# Minibinder variants against RPAC2

## The starting interface

The target was DNA-directed RNA polymerases I and III subunit RPAC2 from Neoptera, and the starting design was a 93-residue minibinder.

Target sequence: MGRLAEIAGDAATGDKSRTFVFQDEGHTLGNVLRSVISQYPDVQFCGYTVPHPSEAKMHFRIQMKRGRAVDALRQGLEDVEKLCDHTTKTFTRAWESYKQSTSVE

Starting binder sequence: SHNSFLSKIERKLMKLFAALLAALANENGIDISAKELLKIFSKLKITTKNVRRGKKKILKGIEKETGKKISVILEFLYDVLVNLFEKTLKKSN

Predicted structure:
């Protein structure tokens, strides 16, 4: 993942609501992370923006019904990583099988 | 002939890509076979060289064939698959 920072203004609203800034990220991570986190039962709202597309920054907001926004973010990032890991394993197995079954003259 | 051999390799690679995409789709609630995907690829003229550029057309083709909307998660996993596929093909060259 890219570099992550919290916007200081969100600290005044408590642990339930936070905005996070991801460096070197955009719509690809924003879309999938929003999709994953929005499905959690304790999440009230989850959304993202790319305020300056030329700067490769993504602002990601989580508002919780209960619990901490940072914990929902951590779980979301772990779940996206699991999706990527599973896909990579599936690809690697199929590719190794393809190589074993393919003759090169 | 050399050209026939290269065409055979391209066919096998597209069969592999179709099988992988079908597996991902089925894991994500879209019932589609590799054979159906190959028909879509043929209609849209998808090859190993344009699987990335063809993403939107391929995903719309799957929606049309199955009557099911592609989730954001499957859309993301398409990109993961293409990245792995392209990286591997570049190593093979």
């Amino acid at each position: 993942m890219g570099r992550l920072a919290e916007i200081a203004g969100d600290a005044a609203t408590g642990d339930k609501s936070r905005t996070f800034v991801f460096q070197d990220e955009g719509h690809t991570l924003g879309n999938v992370l929003r999709s994953v986190i929005s499905q959690y039962p304790d999440v009230q709202f989850c959304g993202y923006t790319v305020p300056h597309p030329s700067e490769a920054k993504m602002h990601f907001r989580i508002q919780m019904k209960r619990g901490r926004a940072v914990d929902a973010l951590r779980q979301g990032l772990e779940d996206v990583e699991k999706l990527c890991d599973h896909t990579t394993k599936t690809f690697t197995r199929a590719w190794e099988s393809y190589k074993q079954s393919t003759s090169v003259e | 002939s050399h050209n026939s051999f290269l065409s055979k390799i391209e066919r096998k690679l597209m069969k592999l890509f179709a099988a992988l995409l079908a597996a991902l789709a089925n894991e994500n609630g879209i019932d589609i076979s590799a054979k159906e995907l190959l028909k879509i690829f043929s209609k849209l003229k998808i090859t190993t060289k344009n699987v990335r550029r063809g993403k939107k057309k391929i995903l719309k083709g799957i929606e049309k064939e199955t009557g099911k909307k592609i989730s954001v998660i499957l859309e993301f996993l398409y990109d993961v698959l293409v990245n792995l596929f392209e990286k591997t093909l570049k190593k093979s060259n």

The structures and binding outcomes here are all predictions, with no experimental measurements behind them.

The binder met a helical surface of the target with its helices 1 and 4. On helix 1, Leu13, Leu16, Leu20 and Leu24 lay along the target from Tyr98 back to Thr87, and Glu27 hydrogen-bonded to target His86. On helix 4, Val72, Ile73, Phe76 and Leu77 covered the area where the target's Thr28 to Ser35 stretch meets its Val80 to Cys84 stretch. Binder Val80, Leu84, Phe85 and Thr88 continued the interface toward target Phe91 and Trp95.

Each variant made one substitution in the current lead, meaning the best binder up to that point, and was compared with it.

## Around target Phe91

According to the structural model, Glu86 to Asn decreased binding to the target. Binder Glu86, on helix 4, had no consistent contact with the target, and the variant could not be placed reliably. The contacts did not explain the loss, although Asn is less suited to a helix than Glu.

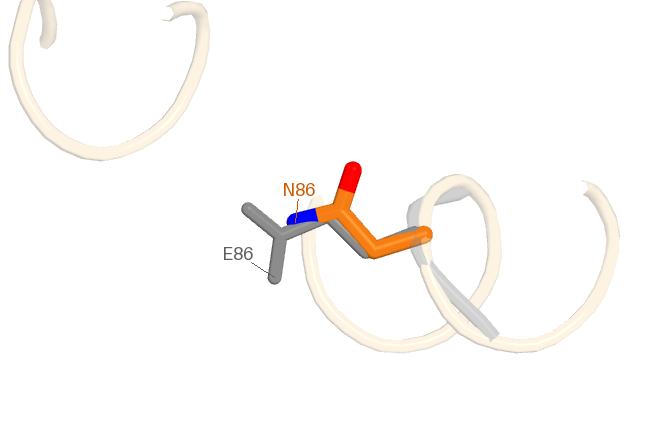
Binder Glu86 to Asn, with the old side chain gray and the new one orange; target residues, blue in the close-ups, are too distant to appear here. Dashes in these pictures mark polar contacts in a single prediction; the discussion ignores those that don't recur across predictions.

Thr88 to Leu yielded a binder predicted to grip the target less firmly than the current lead. Binder Thr88 had rested against target Phe91 and Trp95, whereas the Leu variant had no dependable bound arrangement. The larger side chain may have lacked room beside those rings.

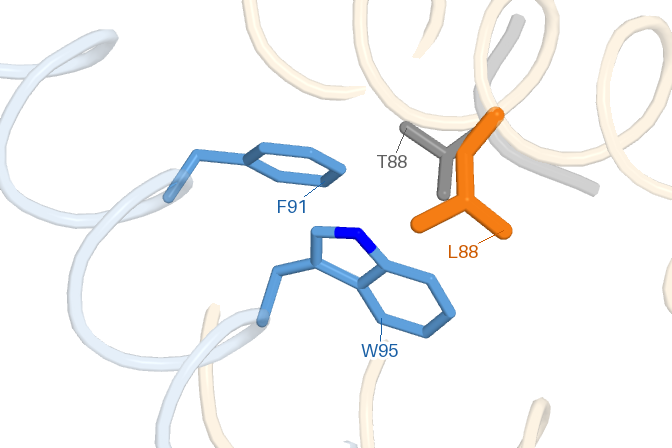
Binder Thr88 to Leu, with target Phe91 and Trp95.

Leu20 to Val was predicted to render the binder far more potent at binding the target. On helix 1, Leu20 had touched target Thr90, Phe91 and Ala94, while Val kept only Phe91. Elsewhere, binder Lys12 gained contact with target Tyr98, and binder Leu16 and Leu81 with target Phe91. The shorter side chain probably let both helices settle more closely. This variant became the current lead.

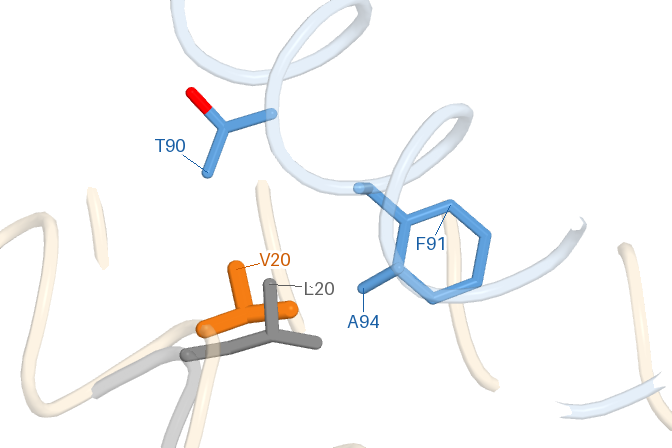
Binder Leu20 to Val, with target Thr90, Phe91 and Ala94.

In the structural model, Phe85 to Ile decreased binding. Ile still met target Phe91 from helix 4, but helix 1 changed its contacts: binder Val20 traded target Phe91 for Thr90, and binder Leu13 lost target Tyr98. The aromatic side chain may have helped seat both helices, and it was retained.

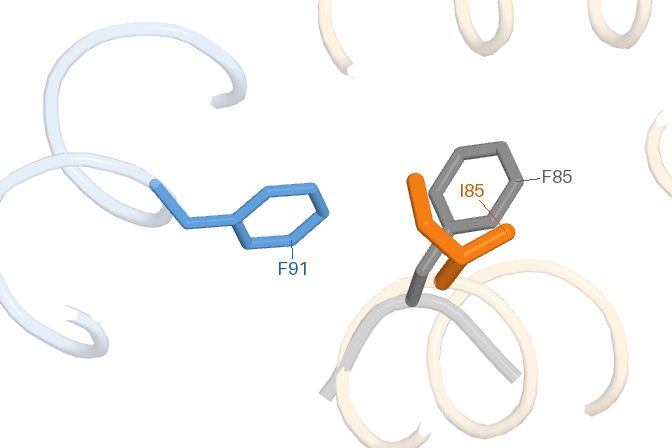
Binder Phe85 to Ile, beside target Phe91.

## The pocket between target helices

Phe76 to Tyr gave a binder expected to grip far less firmly than the current lead. Both rings reached from helix 4 to target Thr28, Val32, Val80 and Cys84. With those partners unchanged, the likely cost was burying a hydroxyl in a largely nonpolar pocket, where it would shed water without a compensating hydrogen bond.

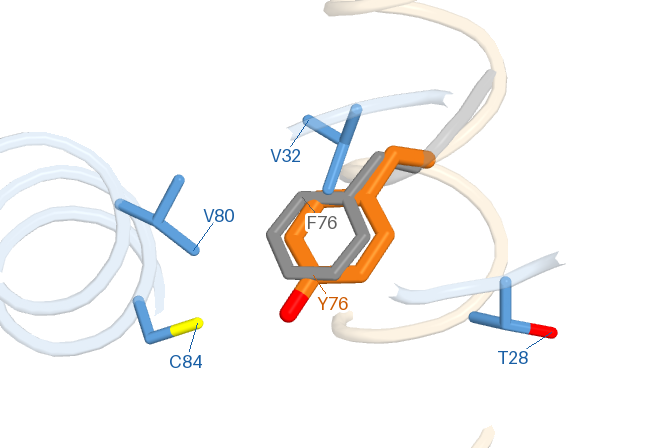
Binder Phe76 to Tyr, among target Thr28, Val32, Val80 and Cys84.

## The edges of helix 1

Lys12 to Trp made the binder less potent at binding the target in the prediction. Lys had lain against target Tyr98, and Trp reached both Tyr98 and Thr102, but binder Leu13 lost its own contact with that tyrosine. The bulky ring may have gained its footing at a neighbour's expense.

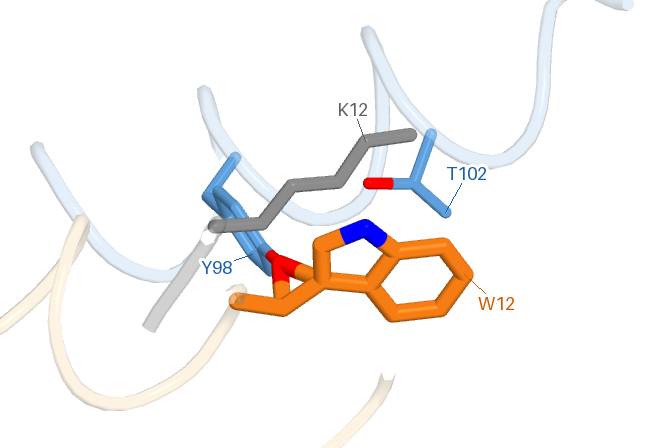
Binder Lys12 to Trp, with target Tyr98 and Thr102.

According to the model, Ala23 to Pro left binding essentially unaffected. Either residue only grazed target Thr90. Binder Val20 gained contact with target Thr90, and binder Ser92 with target Trp95, perhaps offsetting the usual cost of proline in a helix. The substitution was not kept.

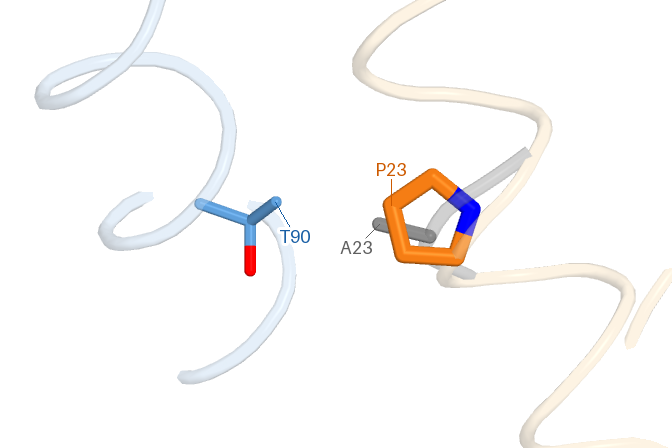
Binder Ala23 to Pro, near target Thr90.

## The two ends of helix 4

Thr88 to Ala yielded a binder predicted to hold the target more firmly than the current lead. Ala touched target Phe91 and Trp95, just as Thr had. A lone methyl group plausibly fitted against these rings more easily than a branched, polar side chain, and Ala also favors helices. This variant became the current lead, carrying Val20 and Ala88.

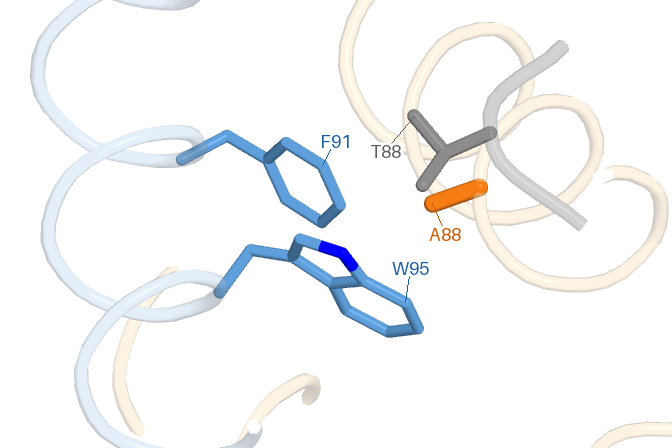
Binder Thr88 to Ala, with target Phe91 and Trp95.

Val72 to Pro left the binder about equally potent in predicted binding. Pro preserved the contacts that Val made with target Asn31 and Ser35. Proline is often tolerated near the beginning of a helix, which may have applied here. The current lead kept Val72.

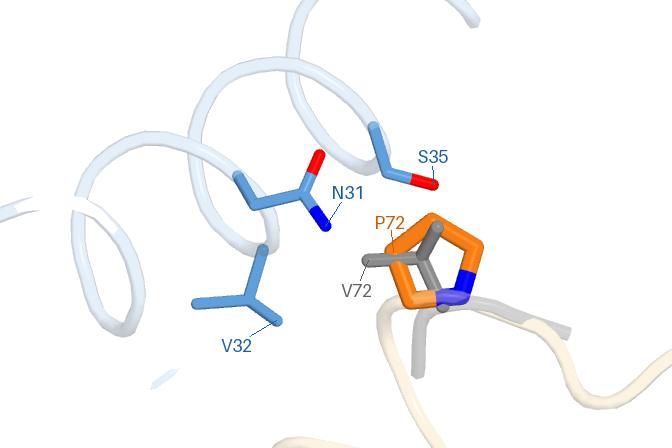
Binder Val72 to Pro, with target Asn31, Val32 and Ser35.

As modelled, Ala88 to Ser had little effect on binding. Ser stayed against target Phe91 and Trp95, and binder Phe85 picked up a contact with target Trp95. Tolerance of this hydroxyl suggested that the drawback of Thr had been its bulk or branching more than its polarity. Ala88 stayed in place.

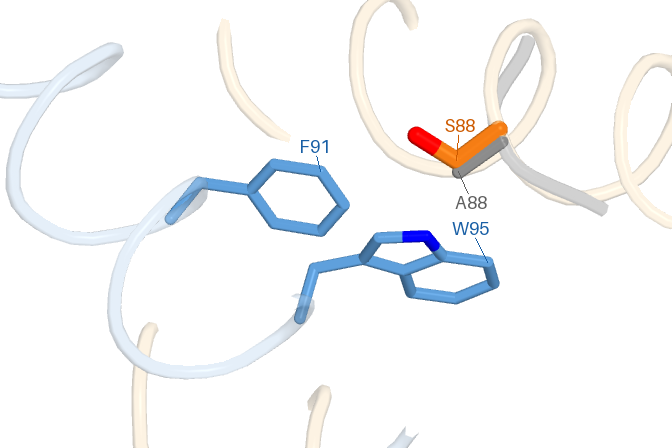
Binder Ala88 to Ser, with target Phe91 and Trp95.

## The hydrophobic faces of both helices

Leu16 to Ser produced a binder computed to grip the target far less firmly. From helix 1, Leu16 had nestled among target Phe91, Ala94, Trp95 and Tyr98, while Ser merely brushed Ala94 and Tyr98. A short polar side chain presumably left this aromatic patch poorly covered.

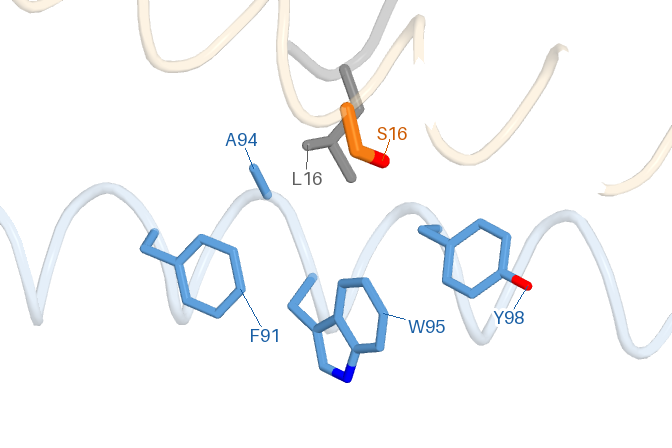
Binder Leu16 to Ser, with target Phe91, Ala94, Trp95 and Tyr98.

Ile73 to Met was predicted to render the binder far less potent at binding than the current lead. On helix 4, Met kept the contact that Ile made with target Leu83 and added Val36, so lost contacts could not account for the result. The longer, more flexible chain may have fitted less well than compact, branched Ile.

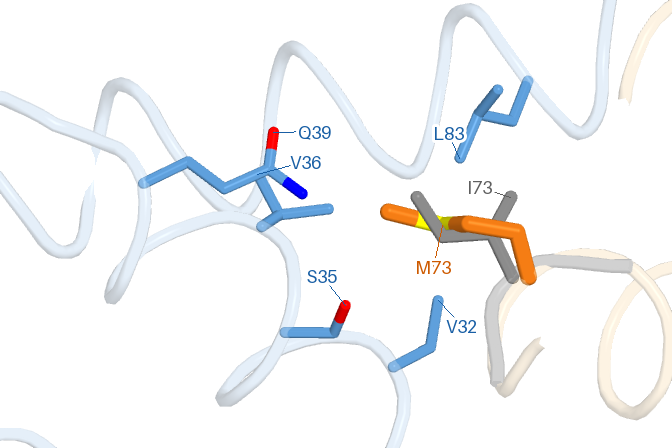
Binder Ile73 to Met, with target Val32, Ser35, Val36, Gln39 and Leu83.

According to the structural model, Val72 to Ala left binding about the same. Ala retained target Asn31 but no longer reached Ser35, suggesting that contact with this polar residue contributed little. The substitution was not carried forward.

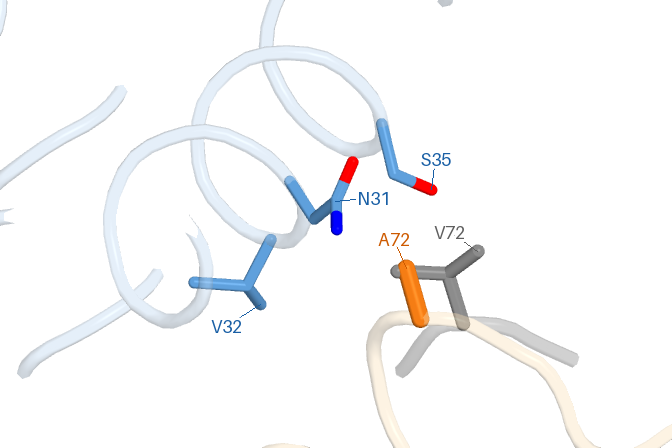
Binder Val72 to Ala, with target Asn31, Val32 and Ser35.

## Beside target Trp95 and Tyr98

Ala88 to Trp yielded a binder with a far weaker predicted grip than the current lead. Trp met the same target residues as Ala, Phe91 and Trp95, and its bulk probably held helix 4 away from them. This fitted the other variants at the position, where small Ala and Ser fared best, Thr less well and Leu worse than Thr.

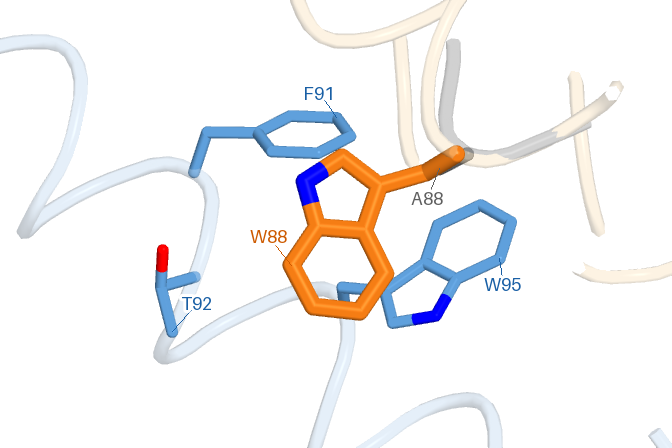
Binder Ala88 to Trp, with target Phe91, Thr92 and Trp95.

Ile9 to Lys rendered the binder more potent at binding the target, as computed. Both side chains, on helix 1, only skimmed target Tyr98, so the contacts offered no explanation. A charged residue may simply have suited this peripheral site better than a hydrophobic one. The variant became the current lead, with Lys9 joining Val20 and Ala88.

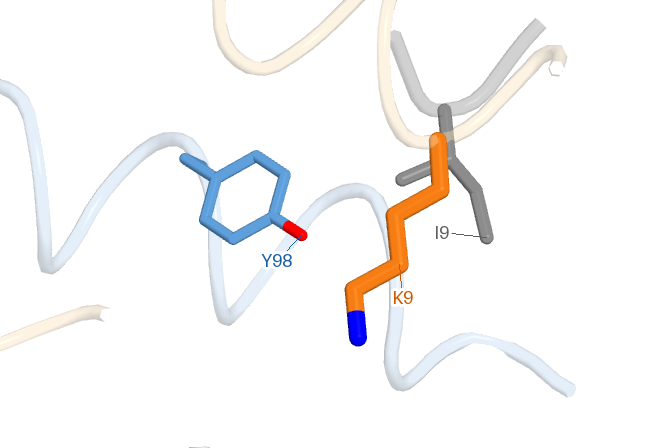
Binder Ile9 to Lys, near target Tyr98.

## Beside target Asn31

Val72 to Ala, repeated in the lead that now carried Lys9, again left modelled binding essentially unaffected. As before, the smaller residue kept target Asn31 and gave up Ser35, supporting the view that this position was permissive. Val72 remained in the binder.

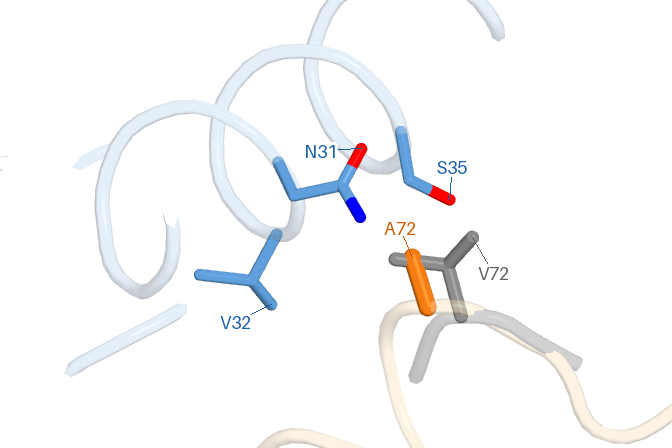
Binder Val72 to Ala in the Lys9 background, with target Asn31, Val32 and Ser35.

## Along the target helix from Leu83 to Lys99

Leu24 to Trp gave a binder expected to hold the target far less firmly than the current lead. Leu24, on helix 1, had sat against target Thr87, whereas Trp made only glancing contact with Thr87 and Thr90. The large, rigid ring apparently could not use the space that Leu had filled.

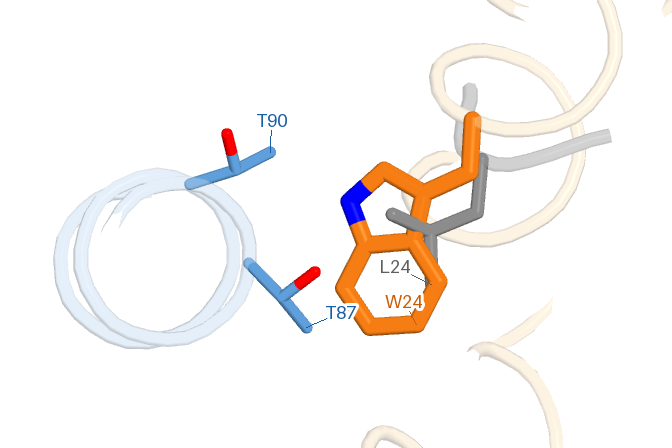
Binder Leu24 to Trp, with target Thr87 and Thr90.

Leu77 to Gln was predicted to leave the binder about equally potent at binding. This helix 4 position exchanged nonpolar contact with target Leu83 for a hydrogen bond to target Thr87. The gain and loss may have roughly cancelled, and the current lead kept Leu77.

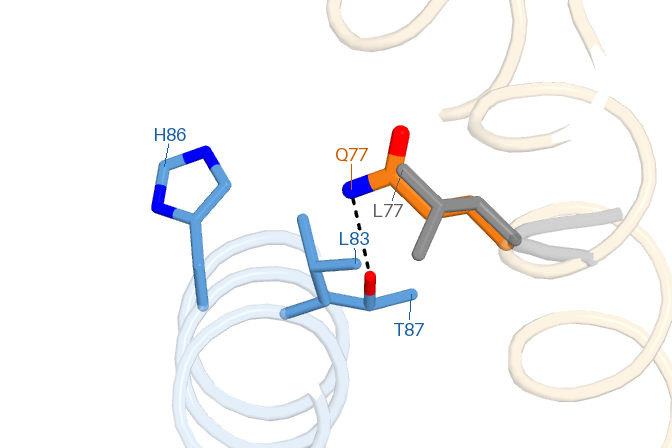
Binder Leu77 to Gln, with target Leu83, His86 and Thr87.

In the structural model, Ser92 to Phe made no clear difference to binding. Ser, at the end of helix 4, had scarcely reached target Trp95, while Phe lay against Trp95, Tyr98 and Lys99. Contacts so close to the binder's terminus may have been too exposed or mobile to matter. The substitution was not adopted.

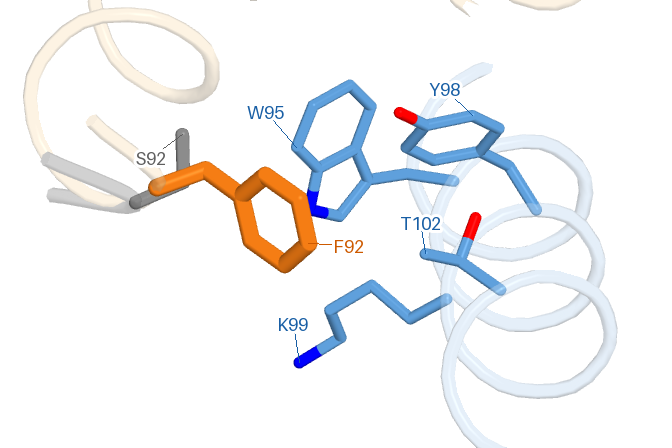
Binder Ser92 to Phe, with target Trp95, Tyr98, Lys99 and Thr102.

## The whole interface

The best design overall combined Ile9 to Lys, Leu20 to Val and Thr88 to Ala. Its predicted binding was far better than that of the starting design, and its interface was modelled with confidence.

Final binder sequence: SHNSFLSKKERKLMKLFAAVLAALANENGIDISAKELLKIFSKLKITTKNVRRGKKKILKGIEKETGKKISVILEFLYDVLVNLFEKALKKSN

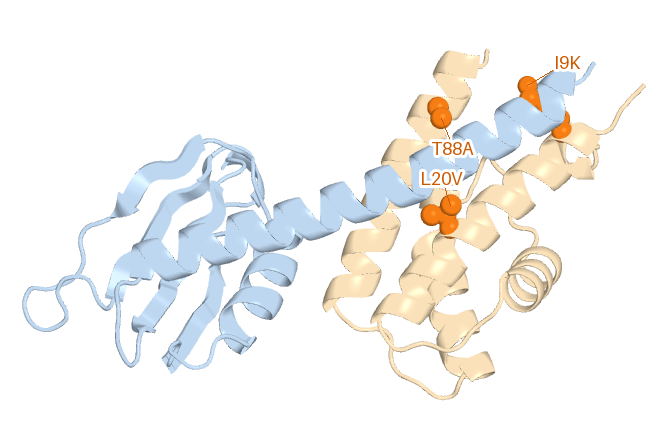
The final complex, with the target pale blue, the binder pale orange and the substituted binder side chains Lys9, Val20 and Ala88 as orange spheres.

The predictions favored a closely fitted, mostly hydrophobic face on two helices. Its most sensitive contacts included binder Leu16 in the target's Phe91, Trp95 and Tyr98 patch, binder Phe76 in the pocket between target helices, binder Ile73 against target Leu83, and binder Leu24 against target Thr87. Phe was also preferred to Ile at binder position 85. Binder Leu13, Val80, Leu81 and Leu84, along with the hydrogen bond from Glu27, completed the interface but were never varied.

Near target Phe91, the predictions favored smaller side chains at two binder positions: Val at 20, and Ala or Ser at 88. At the binder's edge, Lys was preferred to Ile at 9 and to Trp at 12, while positions 23, 72, 77 and 92 accepted the substitutions tried without clear benefit. The binder changes to avoid, on these predictions, were extra bulk at 24 or 88, a small polar residue at 16, a ring hydroxyl at 76, Met at 73 and Asn at 86. Reaching more target residues did not by itself improve predicted binding, and matching each side chain to the space available appeared to matter more.